# Designing a nanobody against a KANL3/Tex30 hydrolase-like domain

The target is a KANL3/Tex30 alpha/beta hydrolase-like domain-containing protein from Oceanospirillales.

Target sequence: MIIEGRAEKARILLAHGAGAPMDSLFMTQLAAALATDGVEVIRFEFPYMQKRRIDGKKRPPDRQGVLLEYFTRLIEQFSHDGLPLWLAGKSMGGRMATMLADHPAVTGCFVYGYPFYPPGKQDRPRIEHLFSVSKPIHIFQGCRDNLGRKEVVDEYRLSGSVALHWLVDGDHDLKPRKITGITQDEHIADAVESTLKIINRHH

Starting nanobody, numbered sequentially rather than by an antibody scheme: QVQLQESGGGLVQAGGSLRLSCVASGRTLSDDIIVWFRQAPGKERKFVAAIMGEATSYAESVKGRFTISRDNAKNTVHLQMNSLKPEDTAVYYCHSLDLDGENEYWGKGTQVTVSS

The two are predicted to dock like this:
């Protein structure tokens, strides 16, 4: 695992997406930007990705139960010092975080690109637990994300604890088209700024 | 034929405010991505603020000072510019882009000049 920043205000457990390791370009940029102002950021890898790092063999993601069990062990490992603990993740990792939001040791969640539905299957959204969640969940979503486009997601009636933060023209990696003049770096910076402001309001 | 018309530019002292408007004819803006760009003398045209539905984005240099909004009933997009600085001096352009990115339209621009 990779640990950055100082554990003064809060701690973030930051989960990777299905296809990329904790040290991908996106995850490295995101973690470095978050690890400021007294926020400690902990990047980790789920068991399937740890095995891939050791032997180089590609594997499908672990089954959901395995992902959740591993994430829960990290919550319990990093929740003993009284600091607010936030869960965060990109795509799959963010969805796993939201499924653990109501754990007593968790303050809330940040998701960077929530995978609301499989590609081409927008009638089967992965939102059931989001109707009743009581902890704050903040989803930073590109308006053109093929796994959760704004016009589709706006029709969901999620819990009042779930806030959508829309990024103009962003895709699933929060990347806008060049013609807009907006950059992926600017969208990531906006999401981080909002994340840090939210953490500060809670402490 | 599609036309975008900017208005509301002018000369203002530092710390002052201006409100820019972009009105479209020949096209409904409500489904488009609207981007304000600005171009200072000798500089490249740069992103200032964007709106897509209710989603908004801002360049770092204008966050907290500028607000983009849309009035769909009037087919108009506004840029409220507060706490203006001399470095905000530029020609401001309204840009409209359909969701597929195939059709784009530009206004002729409006000059904003901020004196110290």
């Amino acid at each position: 695992m990779i640990i950055e920043g100082r554990a003064e205000k809060a701690r973030i457990l930051l989960a990777h997406g299905a296809g990329a390791p904790m040290d991908s370009l996106f995850m490295t940029q995101l973690a470095a930007a978050l690890a400021t102002d007294g926020v400690e950021v902990i990047r980790f890898e789920f068991p399937y990705m740890q095995k891939r790092r050791i032997d180089g063999k590609k594997r499908p993601p672990d089954r959901q139960g395995v992902l959740l069990e591993y994430f829960t062990r990290l919550i319990e490992q990093f929740s003993h010092d009284g600091l607010p603990l936030w869960l965060a993740g990109k795509s799959m990792g963010g969805r796993m975080a939201t499924m653990l939001a109501d754990h007593p040791a968790v303050t809330g969640c940040f998701v960077y690109g929530y995978p609301f539905y499989p590609p081409g299957k927008q009638d089967r959204p992965r939102i059931e637990h989001l109707f009743s969640v009581s902890k704050p969940i903040h989803i930073f979503q590109g308006c053109r994300d093929n796994l959760g486009r704004k016009e589709v997601v706006d029709e969901y009636r999620l819990s009042g604890s779930v806030a959508l933060h829309w990024l103009v023209d962003g895709d699933h990696d929060l990347k806008p088209r060049k013609i807009t003049g907006i950059t992926q770096d600017e969208h990531i910076a906006d999401a981080v700024e909002s994340t840090l402001k939210i953490i500060n309001r809670h402490h | 034929q599609v036309q975008l018309q900017e208005s509301g530019g002018g000369l203002v002292q530092a710390g002052g405010s201006l409100r820019l408007s972009c009105v479209a004819s020949g096209r409904t803006l409500s489904d488009d991505i609207i981007v304000w760009f600005r171009q200072a003398p000798g500089k490249e045209r740069k992103f200032v603020a964007a709106i897509m539905g209710e989603a908004t984005s801002y360049a770092e240099s204008v966050k907290g000072r500028f607000t983009i909004s849309r009035d769909n009933a009037k087919n108009t997009v506004h840029l409220q510019m507060n706490s203006l600085k001399p470095e905000d001096t530029a020609v401001y352009y309204c840009h409209s882009l359909d969701l597929d990115g195939e059709n784009e339209y530009w206004g002729k621009g409006t000059q904003v000049t901020v004196s110290s």

All structures and binding changes here are computer predictions, not laboratory measurements.

## CDR2 and CDR3 contacts

What does Glu54Thr do in the nanobody's CDR2, where the glutamate only grazes the target's Lys150?

Result: Predicted affinity rises, and this mutant becomes the baseline, the best design so far. Thr54 hydrogen-bonds to Lys150, perhaps because its short side chain holds a hydroxyl where the lysine can reach it.

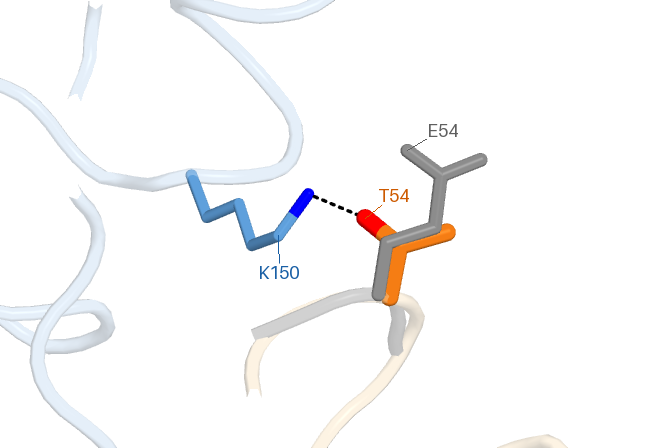
Glu54Thr beside target Lys150, with the old side chain gray, the new one orange and target residues blue. Throughout, dashed lines are the polar contacts of just the one model drawn; only those that persist from model to model count as bonds in the text.

How does CDR2 respond to Ala50Leu/Thr56Glu? Ala50 rests against target Val168, while Thr56 brushes Trp166 and Val168.

Result: Computed binding goes down sharply, and the baseline stays. No reliable complex emerges. Leucine may crowd Val168, but the two mutations cannot be judged separately.

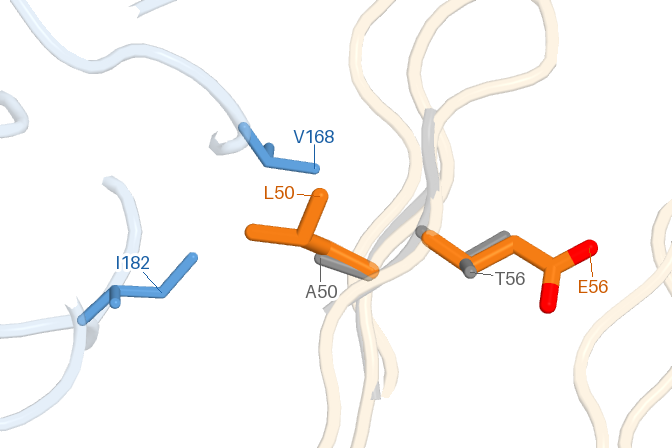
Ala50Leu/Thr56Glu laid onto the baseline's pose, near target Val168 and Ile182.

What follows from Thr54Lys/Leu99Val? Thr54 hydrogen-bonds to target Lys150, and the backbone of Leu99, in CDR3, bonds to target Arg177.

Result: The mutant ranks worse and is dropped. Val99 keeps the backbone bond, but Lys54 hardly meets Lys150. Trading a hydrogen bond for a like charge is a plausible cause, though the valine may contribute.

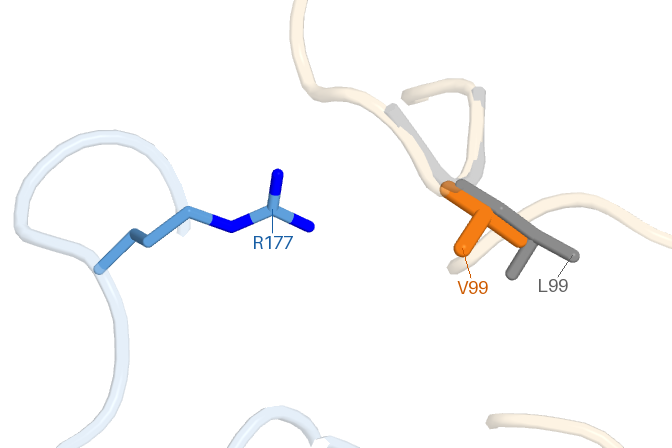
Leu99Val beside target Arg177.

What about Ser57Lys/Asp98Tyr? Ser57, in CDR2, lies against target Val168, and Asp98, in CDR3, has only a glancing contact with target Arg177.

Result: The pair is predicted to improve binding and joins the baseline. Lys57 lies along target Val168 and Ile182 and forms a salt bridge with Asp190, a setting suited to lysine's hydrocarbon stem and charged tip. Tyr98 makes a backbone hydrogen bond to Arg177, and the nanobody's Asp100 gains a salt bridge to target Arg149. Either mutation could account for the gain.

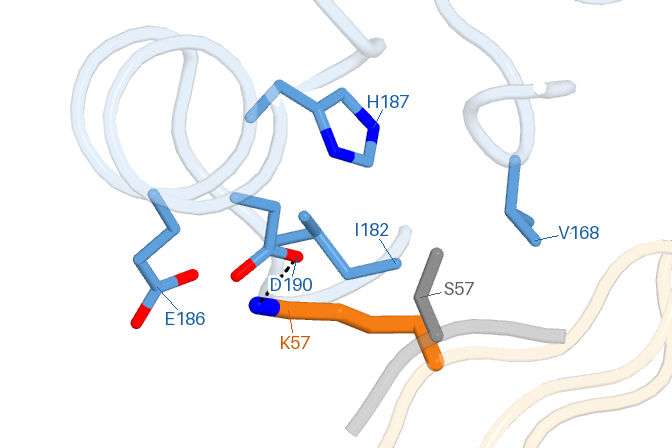
Ser57Lys among target Val168, Ile182, Glu186, His187 and Asp190.

How does Thr56Leu/Leu99Tyr fare? Thr56 skims target Val168, while Leu99 leans on target Arg144 and makes backbone hydrogen bonds to Arg144 and Arg177.

Result: It comes out far behind in the prediction and is discarded. Its placement on the target is uncertain. Both side chains grow, so crowding is possible, but there are no dependable contacts to show it.

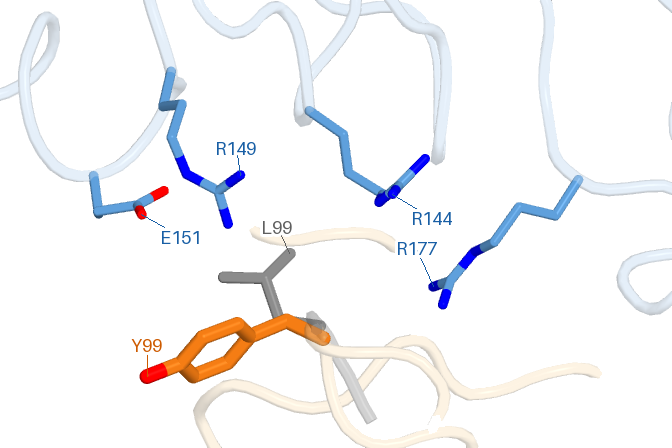
Leu99Tyr laid onto the baseline's pose, near target Arg144, Arg149, Glu151 and Arg177.

## Around the target's Cys143, Val168 and Thr180

What happens with Met52Glu/Lys57Ser in CDR2? Met52 sits against target Cys143, and Lys57 spans target Val168, Ile182 and Asp190.

Result: Predicted affinity falls steeply, so both old residues stay. Ser57 touches only Val168, giving up the salt bridge. Glu52 contacts Cys143 and Val168 and hydrogen-bonds to the backbone of target Asp169, but brings its charge close to that aspartate's. Lost attraction and added repulsion may both count.

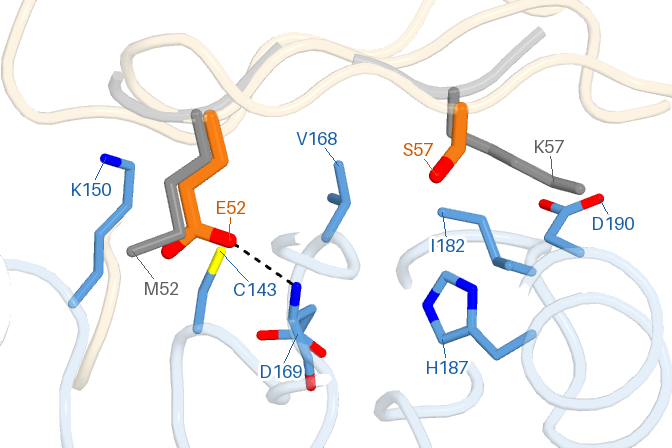
Met52Glu/Lys57Ser, with target residues including Cys143, Val168, Asp169, Ile182 and Asp190.

What is the effect of Val35Met in CDR1, where the valine scarcely reaches target Thr180?

Result: This mutation is predicted to impair binding greatly and is rejected. Met35 does pack against Thr180, but the nanobody's Leu97 and Tyr98 lose their contacts with target Arg177, and its Phe47 leaves target Gly181. The longer side chain may nudge its neighbors out of place.

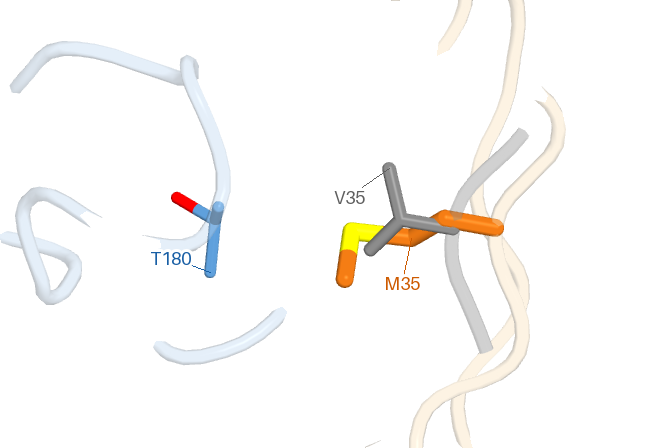
Val35Met beside target Thr180.

Where does Met52Val/Glu104Arg lead? Met52 contacts target Cys143, and Glu104, in CDR3, rests on target Ile179.

Result: The mutant ranks far worse, leaving the baseline unchanged. The prediction settles on no convincing arrangement, so it cannot say whether the shorter side chain at 52 or the reversed charge at 104 matters more.

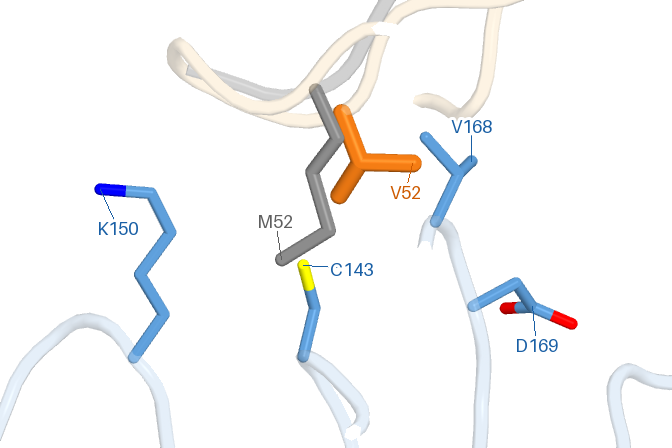
Met52Val near target Cys143, Lys150, Val168 and Asp169.

## CDR2, from the target's Lys150 to Ile182

What does Gly53Asp change, given that this CDR2 glycine has no steady contact with the target?

Result: Computed binding goes up, and Asp53 enters the baseline. It packs against target Lys150 and forms a salt bridge with it. That attraction apparently outweighs the nearby negative charge of target Asp154.

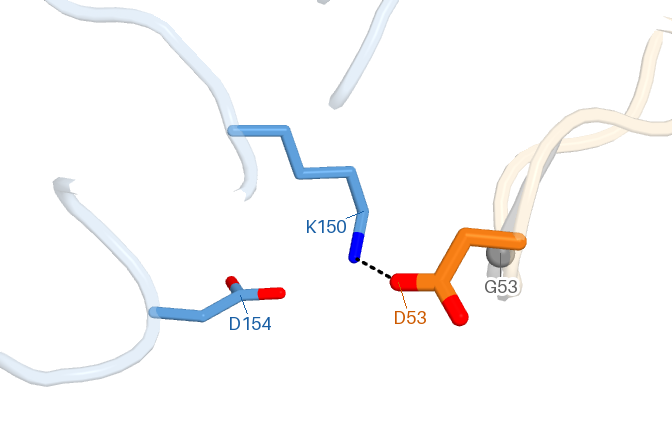
Gly53Asp with target Lys150 and Asp154.

How does Ala50Thr/Tyr98Asn compare? Ala50 lightly touches target Val168 and Ile182, and Tyr98's backbone bonds to target Arg177.

Result: Predicted affinity falls a long way, and neither mutation is kept. No trustworthy binding position is found. Both mutants that enlarge Ala50 behave this way, suggesting limited room, although each carries a second mutation.

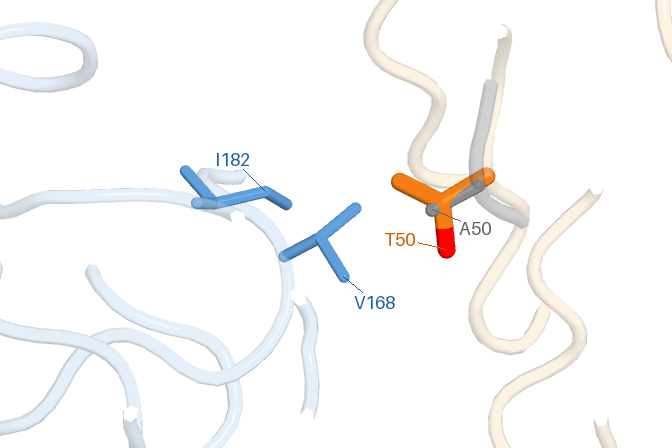
Ala50Thr near target Val168 and Ile182.

What does Met52Glu do alone, replacing the methionine that lies on target Cys143?

Result: It ranks worse, and Met52 remains. Glu52 again bonds to the backbone of target Asp169 while approaching its negative charge, and CDR3 loses contacts with target Arg177 and Arg149. Repulsion probably outweighs the new bond. The drop is smaller than with Met52Glu/Lys57Ser, hinting that Lys57 matters, though the baselines differ.

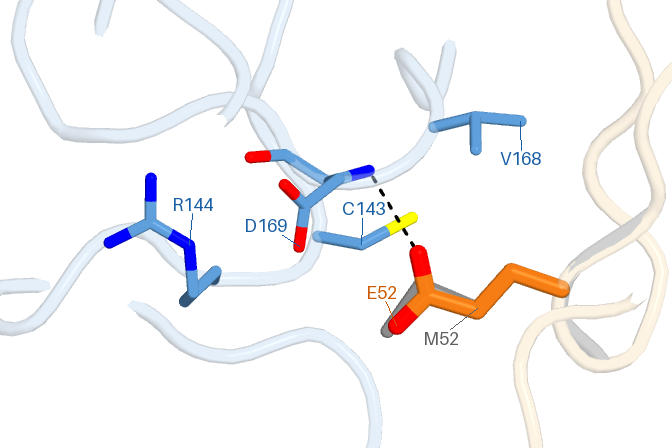
Met52Glu near target Cys143, Arg144, Val168 and Asp169.

What comes of Ala55Val, where the CDR2 alanine packs against target Trp166?

Result: Computed binding is essentially unchanged, so Ala55 stays. Val55 touches target Cys143, Lys150 and Val168 as well as Trp166. However, Lys150 loses its packing with the nanobody's Asp53 and its hydrogen bond with Thr54, so gains and losses seem to cancel.

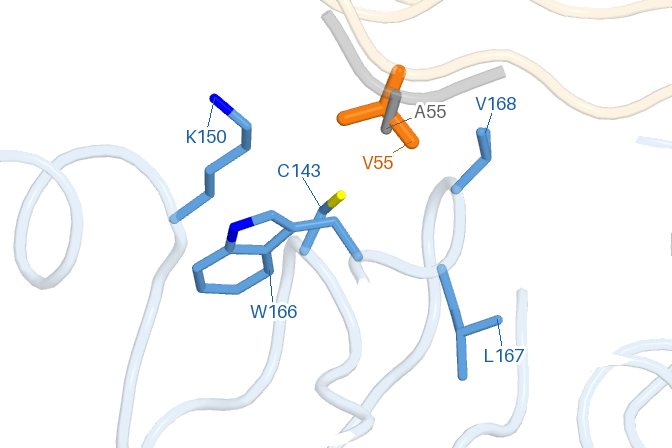
Ala55Val among target Cys143, Lys150, Trp166, Leu167 and Val168.

What about Asp53Glu, which lengthens the side chain that pairs with target Lys150 near Asp154?

Result: The mutant comes out far behind in the prediction, and Asp53 is retained. The complex cannot be modelled with confidence. Since the charge is unchanged, geometry is the likelier cause: one extra carbon may misplace the carboxylate or push it toward Asp154.

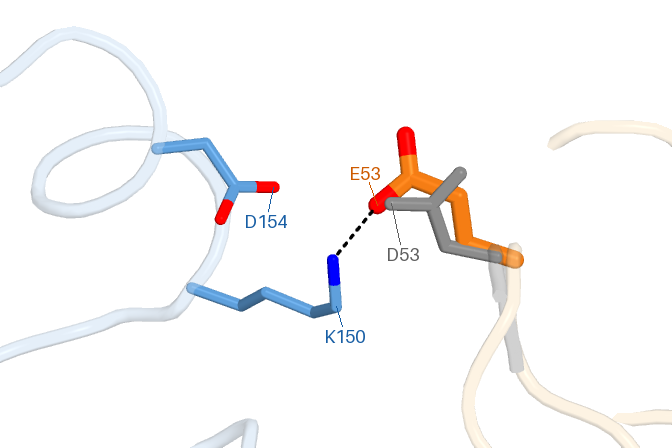
Asp53Glu near target Lys150 and Asp154.

## CDR3 at the target's Arg177 to Thr180

How does CDR3 take Leu97Ile/Tyr98Thr? Leu97 lies against target Arg177 and Ile179, and Tyr98 makes a backbone hydrogen bond to Arg177.

Result: The pair comes out ahead in the prediction and becomes the baseline. Ile97 packs on target Ile179 and Thr180, while Thr98 only grazes Arg177. The nanobody's Asp100 gains a backbone bond to Arg177 and gives up its salt bridge to target Arg149. The two side chains, both branched close to the backbone, may seat the loop better, but neither can be credited alone.

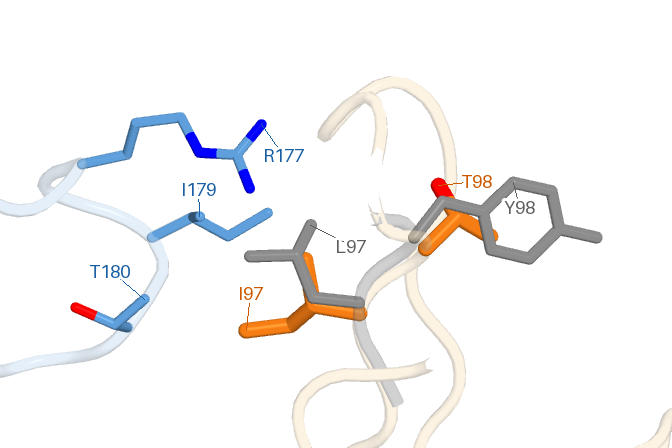
Leu97Ile/Tyr98Thr with target Arg177, Ile179 and Thr180.

What happens when Ile97Ala shortens the side chain that covers target Ile179 and Thr180?

Result: Computed binding goes down, so Ile97 is kept. Ala97 still touches Ile179 but no longer reaches Thr180, and a backbone bond to target Arg177 passes from the nanobody's Asp100 to Thr98. Reduced hydrophobic packing is the likely cost.

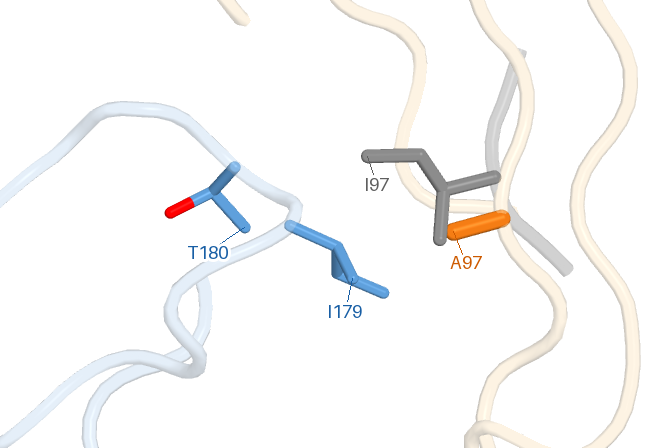
Ile97Ala beside target Ile179 and Thr180.

## The whole interface

The best design carries Gly53Asp/Glu54Thr/Ser57Lys/Leu97Ile/Asp98Thr. It ranks far better than the starting nanobody, and its interface is predicted with confidence.

Final sequence: QVQLQESGGGLVQAGGSLRLSCVASGRTLSDDIIVWFRQAPGKERKFVAAIMDTATKYAESVKGRFTISRDNAKNTVHLQMNSLKPEDTAVYYCHSITLDGENEYWGKGTQVTVSS

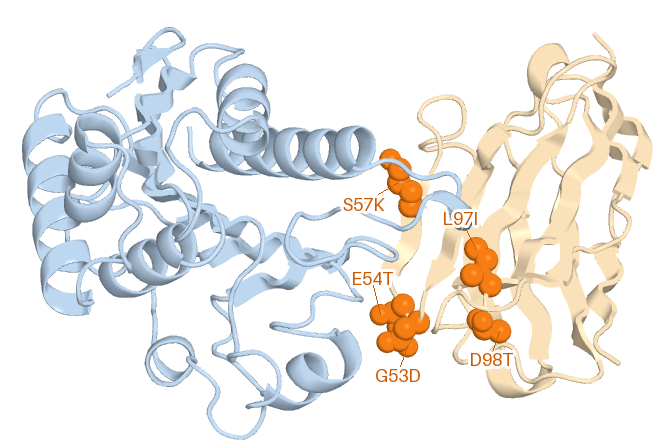
The final complex, with the target pale blue, the nanobody pale orange and side chains that differ from the start as orange spheres.

## What this target wants from a binder

At the target's Lys150, the predictions favor short polar partners: aspartate at nanobody position 53 for a salt bridge and threonine at 54 for a hydrogen bond. Along the target's Cys143, Trp166, Val168 and Asp169, they favor uncharged packing from Met52 and Ala55, with valine an even trade at 55. The target's acidic Asp190 and Glu193 suit positive side chains: Lys57 pairs with Asp190, and framework Lys63, never varied, pairs with both.

In CDR3, the predictions favor a substantial hydrophobic side chain at 97, with isoleucine covering target Ile179 and Thr180. Target Arg177 is held by backbone hydrogen bonds from positions 99 and 100, so loop shape probably matters there.

The predictions argue against glutamate at 52 or 53, methionine at 35 and alanine at 97. Larger residues at 50, lysine at 54, a return to serine at 57, and the replacements tried at 56, 99 and 104 also rank worse, but only as parts of double mutants, so those warnings are less certain. An added contact does not guarantee better predicted binding, especially when it disturbs existing ones.